# Covering a helical stripe on a Flavobacterium HEPN domain

The site on this HEPN domain-containing protein from Flavobacterium poses a problem of mixed chemistry. A stripe of isoleucine, alanine and leucine runs along one helix, bordered by acidic and basic side chains. A binder has to cover the greasy stripe without stranding those charges away from water or a partner.

Target sequence: MEKFREAIIILFASYEIKYSLEKGRSKDKTEHFVFVQSFLQEFEENLESFAQKYFKDNNFSPEAMAEGKRYMEKIIEKLASKV

Starting binder, an 83-residue minibinder: MSELEERILKRILERVKEYINSIKDGEILLYLFRNAKALFEGVKSIVREVLGPDISDDVLFDYIEKVLDKVFDLIEEILEKQQ

The two are predicted to dock like this:
């Protein structure tokens, strides 16, 4: 669980960096909204893809998978609140 | 957040600010801003320094999550002023 949480946080931090570097490139509110929707969708998809592979490769129990998914949901909500 | 947790977070952020402000080389600061793993390891080290080595993983990651938000804001602000 510790290594899984580390990977999720590092991915989160990489997306915070990406947002900081790219958020100023939008020319109007419509362009910014499209960017944010695409940005959040990409983050969620990358987390889900990573998690499914990690759970399978490490033989996570149903309980461990549920704990991991709760953590992912927390981190997804955290990023969404910042953009 | 409890009053105790707020005091702990403030102490951690003081140590982070001391470290960041000691970095005189803008290239090193930019490296940290662009390197999610390096930032994670630095924040984790400071949290463990303040709270001690025996804290649970849940406590460790809870503080890392809170501190990373502030660290990104701090580094971004400093880099913008160097423009």
């Amino acid at each position: 669980m510790e290594k899984f949480r580390e990977a999720i946080i590092i991915l989160f931090a990489s997306y915070e960096i990406k947002y900081s570097l790219e958020k100023g490139r939008s020319k109007d509110k419509t362009e910014h909204f499209v960017f944010v929707q695409s940005f959040l969708q990409e983050f969620e998809e990358n987390l889900e893809s990573f998690a499914q592979k990690y759970f399978k490769d490490n033989n996570f129990s149903p309980e461990a998978m549920a704990e991991g998914k709760r953590y992912m949901e927390k981190i997804i909500e955290k990023l969404a609140s910042k953009v | 957040m409890s009053e105790l947790e707020e005091r702990i977070l403030k102490r951690i952020l003081e140590r982070v600010k001391e470290y960041i402000n000691s970095i005189k080389d803008g290239e090193i600061l930019l490296y940290l801003f662009r390197n999610a793993k390096a930032l994670f390891e630095g924040v984790k080290s400071i949290v463990r320094e303040v709270l001690g080595p025996d804290i649970s993983d849940d406590v460790l990651f809870d503080y890392i999550e809170k501190v990373l938000d502030k660290v990104f804001d701090l580094i971004e602000e400093i880099l913008e002023k160097q423009q």

Nothing here is measured: the structures are predicted, and each mutation's effect is inferred from a model's assessment of the interface.

The binder presents helices 2 and 3 to the stripe, which runs through the target's Ile9, Ile10, Ala13, Ile17 and Leu21. Each candidate is made from the incumbent, the best design so far, and compared with it.

## The hydrophobic stripe

The predicted binding outlook for Phe33Ile/Ala36Val/Phe72Tyr is negative. In the starting binder, Phe33 lies against the target's Ser20 and Leu21, Ala36 against its Ala13 and Ser14, and Phe72 across its Ala13, Glu16 and Ile17. The model cannot place the candidate reliably. Two β-branched residues in a helix, or a new hydroxyl beside the stripe, could be responsible.

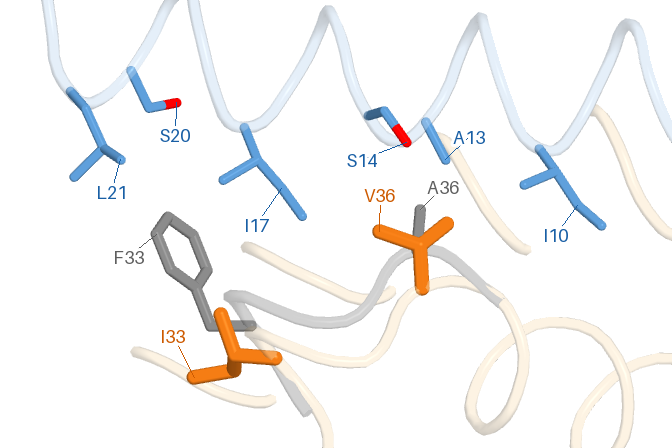
Ala36Val and Phe33Ile near target Ala13, Ser14, Ser20 and Leu21, with old side chains gray, new ones orange and target residues blue. The close-ups each come from a single predicted structure, whose polar contacts are dashed; the text follows the consensus of the predictions, so the two can differ.

Per the model, Phe40Arg/Asp69Trp probably lowers affinity sharply. The binder's Phe40 covers the target's Glu6, Ile9 and Ile10, while Asp69 forms a salt bridge with target Lys78. No dependable pose emerges, but putting charge over isoleucines while removing an ion pair is a plausible double cost.

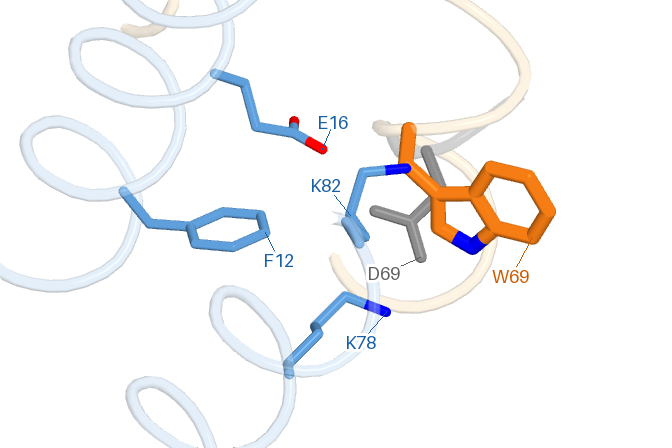
Asp69Trp laid onto the earlier pose, near target Glu16, Lys78 and Lys82.

Carrying Ala36Leu/Asp58Ser/Asp73Glu, the binder is expected to attach more firmly. Leu36 rests on the target's Ala13, and the binder's Leu29 and Leu32 now reach target Ile17, with Leu29 also meeting Leu21. Ser58 gives up the salt bridge to target Arg5, some packing by the binder's Phe40 and Glu65 lapses, and position 73 still has no steady contact. Better coverage of the stripe may outweigh the losses. This becomes the incumbent.

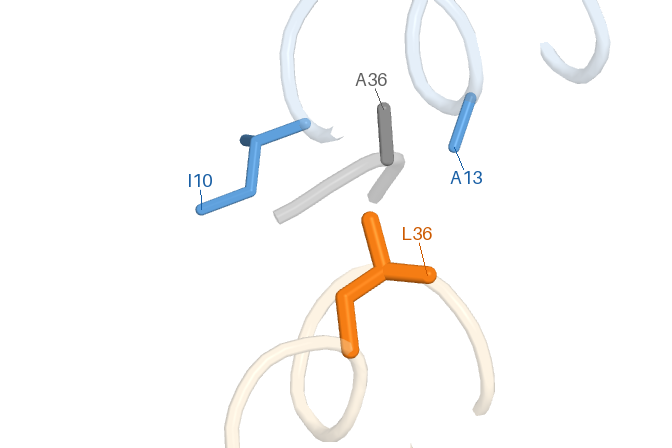
Ala36Leu beside target Ile10 and Ala13, with the old binder laid onto the new pose.

## Helix 3 and its neighbours

For Glu27Asp/Phe61Leu, the computed outlook is strongly positive. Leu61 touches the same target residues as the phenylalanine, Glu2, Arg5, Glu6 and Ile9, and Asp27 sits in a loop without steady target contact. The binder's Leu36 gains target Ile10 and Ser14, and Leu29 gains Ser20, although Leu32 loosens and salt bridges to target Glu2 disappear. The smaller leucine may let the helices settle better, but the loop change could also contribute. Both mutations are carried forward.

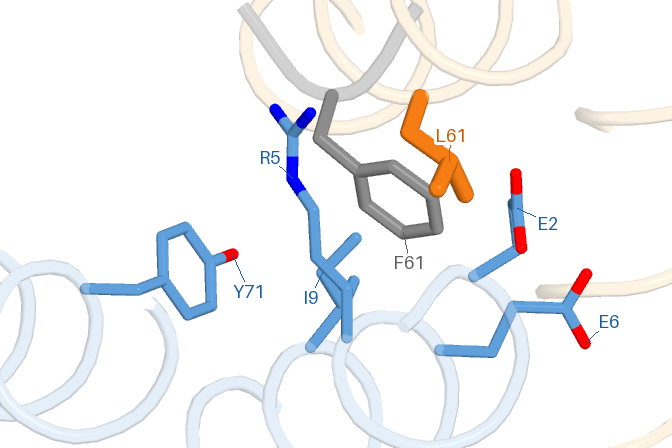
Phe61Leu among target Glu2, Arg5, Glu6 and Ile9.

The model suggests that Glu65Ser/Phe72Lys/Glu76Lys greatly reduces affinity. The incumbent's Glu65 pairs with the target's Arg5, lies against Ile9 and hydrogen-bonds to Tyr71. Its Glu76 hydrogen-bonds to target Ser20 and pairs with Lys23. The candidate has no trustworthy pose. Serine is probably too short to replace Glu65, and the lysines would bring positive charge to both the stripe and target Lys23.

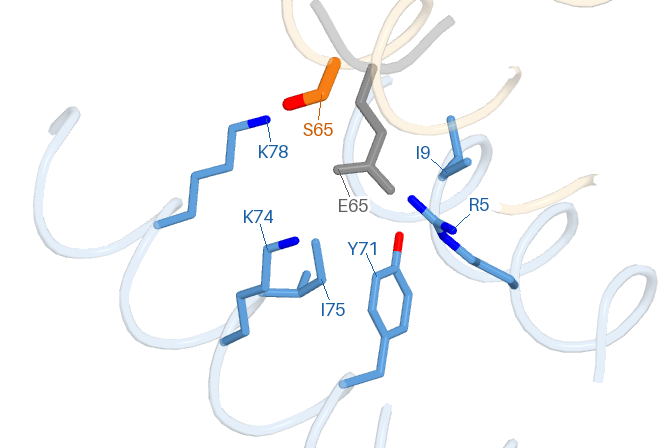
Glu65Ser laid onto the earlier pose, near target Arg5, Ile9 and Tyr71.

With Leu29His/Lys37Leu/Phe72Leu, the binder is predicted to hold far less firmly. His29 leaves the target's Ile17, Ser20 and Leu21 and only grazes Lys18 and Glu22. Leu72 trades target Ile17 for Phe12, and the binder's Phe33 also loses Ile17. Closer packing of Leu37 on target Ile10, and of Leu32 on Ile17, apparently cannot repay this rearrangement.

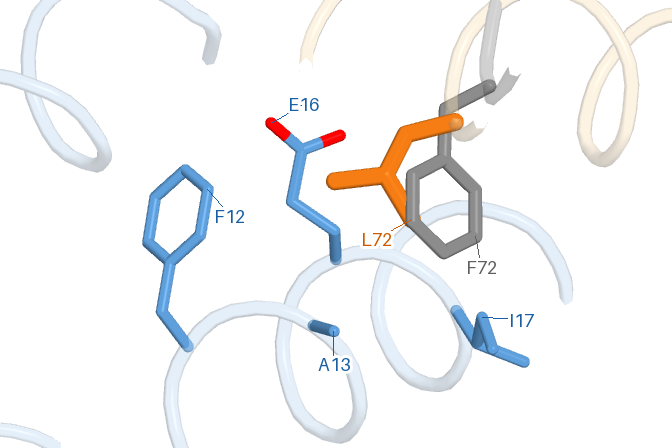
Phe72Leu beside target Phe12, Ala13, Glu16 and Ile17.

Leu61Met/Glu65Lys has a strongly negative predicted outlook. Both binder positions adjoin the target's Arg5 and Ile9, and the model finds no secure placement. Lysine would turn the attraction to Arg5 into repulsion, which seems the likelier cause, though the flexible methionine cannot be excused.

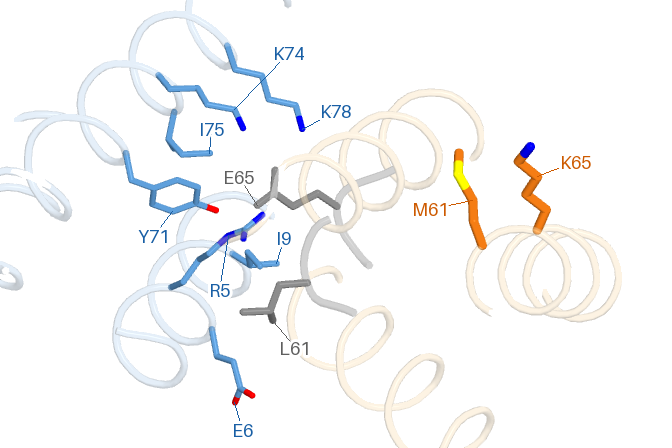
Glu65Lys and Leu61Met laid onto the earlier pose, near target Arg5, Ile9 and Tyr71.

## The two ends of the interface

According to the model, Leu29Gln/Asp57Ala/Asp62Glu probably weakens binding severely. At one end, a polar amide replaces the leucine covering the target's Ile17 and Leu21. At the other, binder position 57 sheds a like charge near target Glu2, and the acid that pairs with Arg5 is lengthened. Lost hydrophobic cover is a reasonable suspect, but the pose is too uncertain to confirm it.

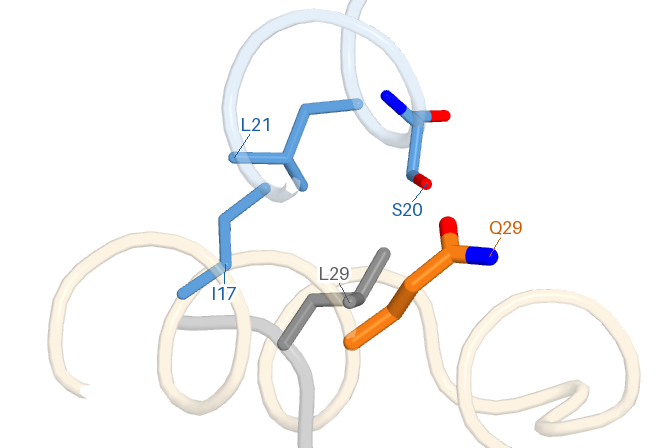
Leu29Gln laid onto the earlier pose, near target Ile17, Ser20 and Leu21.

Bearing Leu36Tyr/Glu65Gly/Phe72Tyr, the binder should attach much more weakly, by the model's estimate. Binder positions 36 and 72 both face the target's Ala13, where large rings with hydroxyls may be hard to accommodate. Glycine removes the link to target Arg5 and Tyr71 and tends to destabilize helices. No reliable pose distinguishes these possibilities.

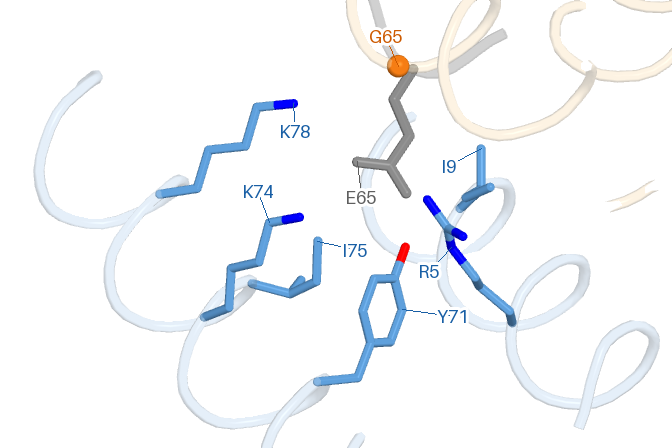
Glu65Gly laid onto the earlier pose, near target Arg5, Ile9 and Tyr71.

The modelled outlook for Leu29Tyr/Phe40Lys/Leu61His is very unfavorable. The binder's Phe40 and Leu61 jointly cover the target's Ile9, while Leu29 covers the far end of the stripe. The candidate cannot be positioned with confidence. Surrounding that isoleucine with lysine and histidine would probably mean stripping water from polar groups for little return.

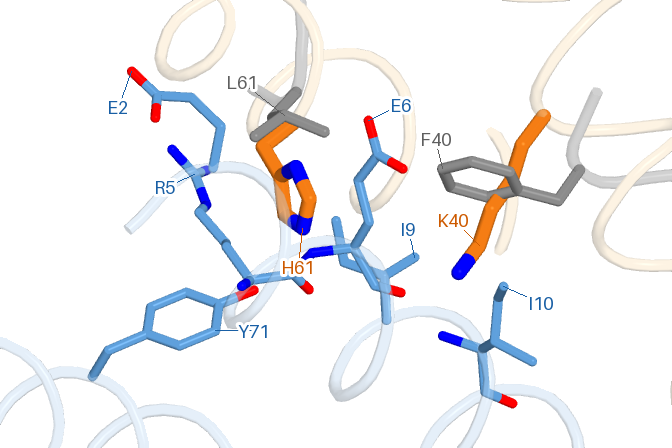
Leu61His and Phe40Lys laid onto the earlier pose, near target Arg5, Glu6, Ile9 and Ile10.

## Helix 2 and the polar rim

Per the model, Leu36Trp/Phe72Val/Glu76Gln probably lowers affinity. Trp36 keeps the target's Ile10 and Ala13 and exchanges Ser14 for Ile17, while Val72 retains only Ile17. Gln76 preserves the hydrogen bond to target Ser20 but loses the salt bridge to Lys23. The binder's Leu68 gains target Phe12 and Ala13, but Leu29 comes off Ser20 and Leu21, suggesting that the redistributed bulk unseats that end.

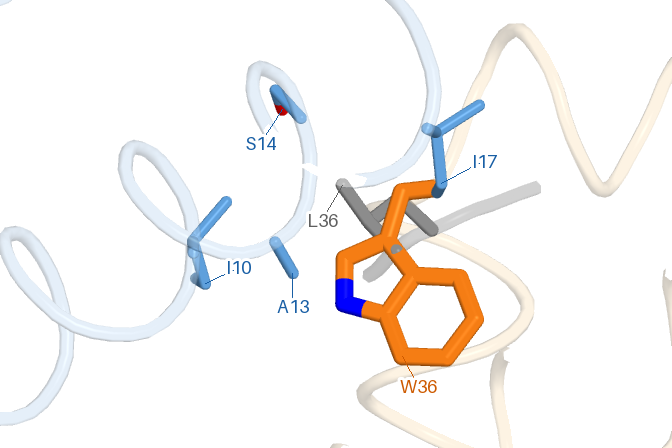
Leu36Trp against target Ile10, Ala13, Ser14 and Ile17.

Carrying Leu32Asp/Phe33His/Glu65Asp, the binder is predicted to attach far less firmly. Asp65 still reaches the target's Arg5 and Tyr71 but no longer covers Ile9. Asp32 loses a marginal contact with target Ile17, and His33 moves from Ser14 and Ile17 to Leu11. Helix 2 appears to shift: the binder's Tyr31 swings into the interface, while Leu29 loses target Leu21 and Leu36 loses Ile10.

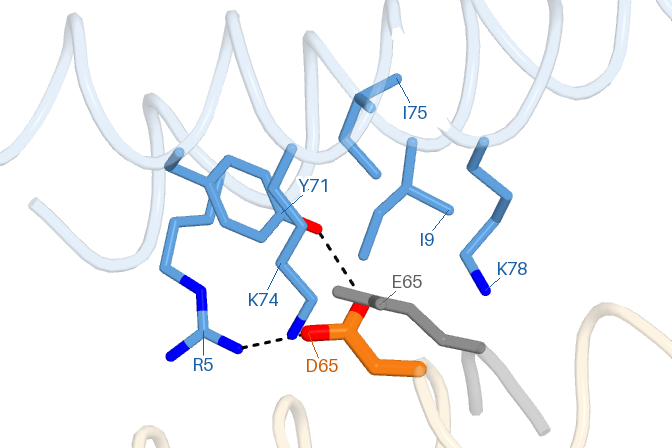
Glu65Asp near target Arg5, Ile9 and Tyr71.

For Leu29Ile/Asp69Asn, the predicted outlook is decidedly poor. Although isoleucine is just as greasy as leucine, Ile29 makes no steady contact with the target, so shape may matter here. Asn69 relieves a like-charge encounter with target Glu16 but forfeits the salt bridges to Lys78 and Lys82. Either loss could be important.

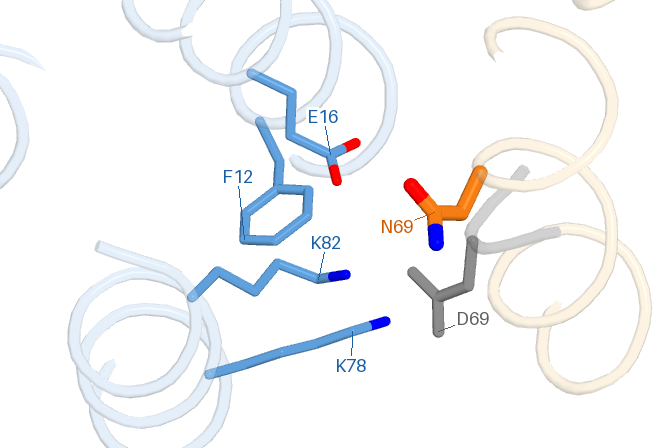
Asp69Asn near target Glu16, Lys78 and Lys82.

The model indicates that Leu29Tyr/Phe33Ile probably reduces affinity. Tyr29 keeps the leucine's contacts with the target's Ile17, Ser20 and Leu21, and Ile33 holds Ile17 while releasing Ser14. These small differences do not explain the decline well.

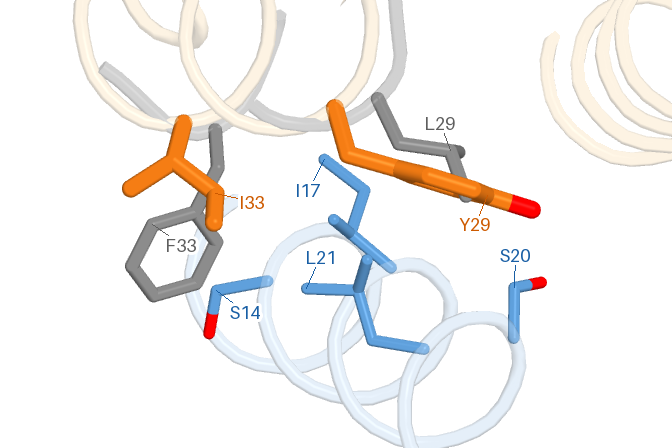
Leu29Tyr and Phe33Ile beside target Ser14, Ile17, Ser20 and Leu21.

## Helix 3 acids and the packing around them

With Glu65Trp/Asp69Asn, the binder is expected to grip much less tightly. The mutations remove the carboxylates facing the target's Arg5, Lys78 and Lys82, and no credible pose results. Tryptophan offers hydrophobic surface near target Ile9 and Tyr71, but presumably cannot make up for the missing charge.

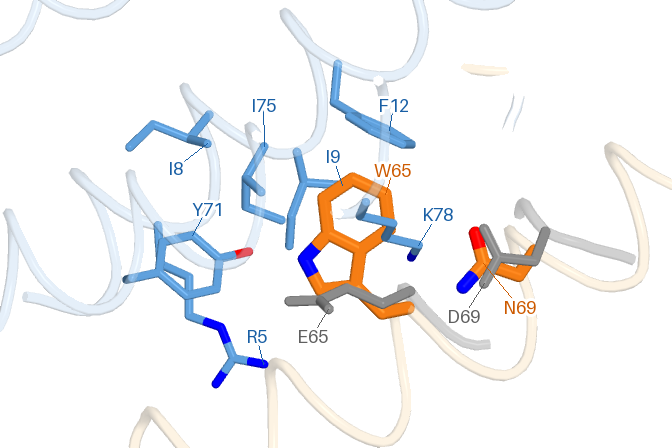
Glu65Trp and Asp69Asn laid onto the earlier pose, near target Arg5, Ile9, Tyr71 and Lys78.

Phe33Lys/Phe40Ile/Glu76Leu has a strongly negative computed outlook. Ile40 touches the target's Ile10 but lets go of Glu6 and Ile9. Leu76 merely brushes target Ser20, with neither the hydrogen bond nor the salt bridge to Lys23, and Lys33 brings a charged side chain against Ile17. The candidate seems to weaken stripe and rim together.

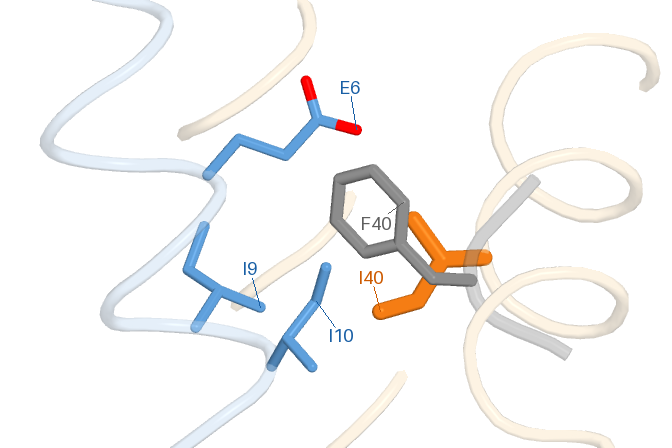
Phe40Ile beside target Glu6, Ile9 and Ile10.

Per the model, Asp57Asn/Glu65Leu probably cuts affinity substantially. Asn57 should ease repulsion from the target's Glu2, but Leu65 can neither pair with Arg5 nor hydrogen-bond to Tyr71. The placement is unreliable, so it is only an inference that position 65 needs its carboxylate as well as its hydrocarbon stem.

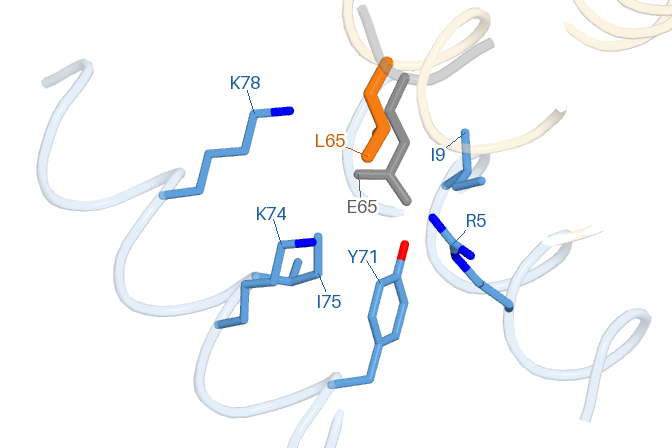
Glu65Leu laid onto the earlier pose, near target Arg5, Ile9 and Tyr71.

Carrying Phe40Ile/Leu61Ile, the binder is predicted to attach less firmly. Ile40 only skims the target's Glu6 and Ile10, while Ile61 keeps Glu2, Arg5 and Glu6. Neither reaches target Ile9, which both predecessors cover. Branching close to the backbone probably puts the bulk in the wrong place.

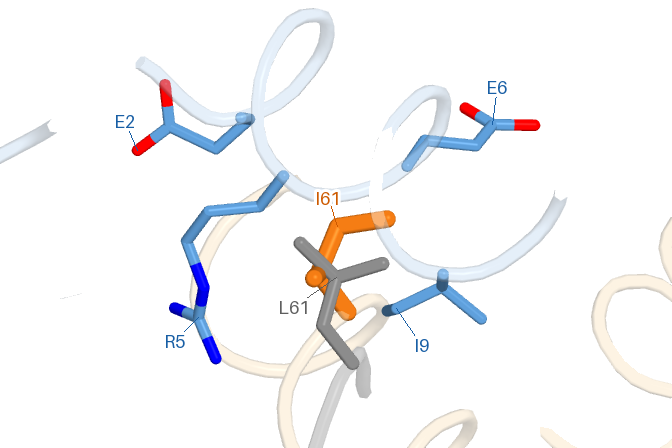
Leu61Ile among target Glu2, Arg5, Glu6 and Ile9.

The predicted binding outlook for Ser22Asp/Phe33Ala/Ala38Glu is positive. Binder positions 22 and 38 make no steady target contact before or after. Ala33 gives up the target's Ser14 and scarcely reaches Ile17, but the binder's Leu36 now extends onto Ile17. Removing the ring may make room for closer seating, which the larger isoleucine, histidine and lysine would not offer, although the new acids may contribute too. The candidate becomes the incumbent.

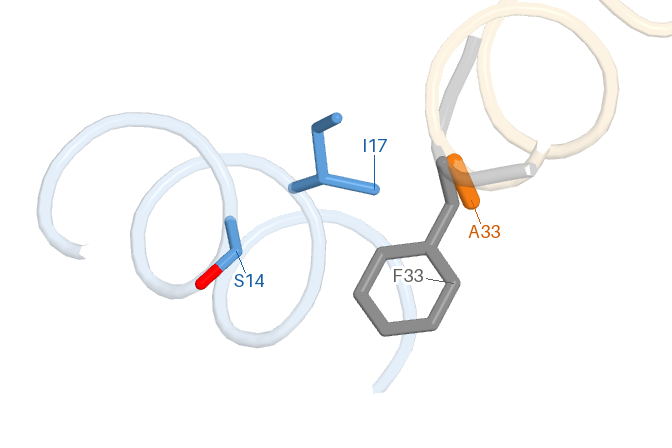
Phe33Ala beside target Ser14 and Ile17.

## What the target asks of a binder

The best design overall carries Ser22Asp/Glu27Asp/Phe33Ala/Ala36Leu/Ala38Glu/Asp58Ser/Phe61Leu/Asp73Glu. It is predicted to bind far better than the start, with a confidently modelled interface.

Final sequence: MSELEERILKRILERVKEYINDIKDGDILLYLARNLKELFEGVKSIVREVLGPDISDSVLLDYIEKVLDKVFELIEEILEKQQ

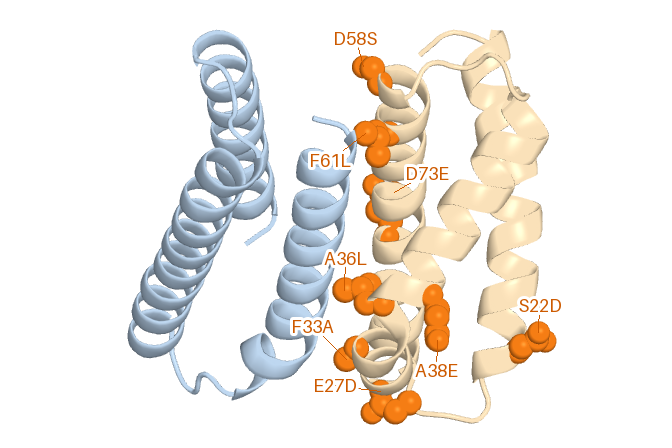
The final complex, with the target pale blue, the binder pale orange and side chains that differ from the start as orange spheres.

Because mutations always arrive in groups, preferences at single positions remain inferences. The predictions favor continuous hydrophobic cover from well-fitted side chains. The binder's Leu61 and Phe40 share the target's Ile9, Leu36 spans Ile10 to Ile17, Phe72 covers Ala13 and Ile17, and Leu29 caps Ser20 and Leu21. Position 33 can be as small as alanine.

Along the rim, they favor acids on helix 3: Asp62 and Glu65 facing the target's Arg5, Asp69 facing Lys78, and Glu76 facing Ser20 and Lys23. Glutamate seems especially suited to position 65, where it also lies against target Ile9 and hydrogen-bonds to Tyr71. On helix 2, Lys44 answers target Glu6.

The predictions argue against polar or charged residues over the stripe, isoleucine at binder positions 29, 40 and 61, large aromatics at 36, replacing Phe72, and neutralizing or reversing the acids at 65, 69 and 76.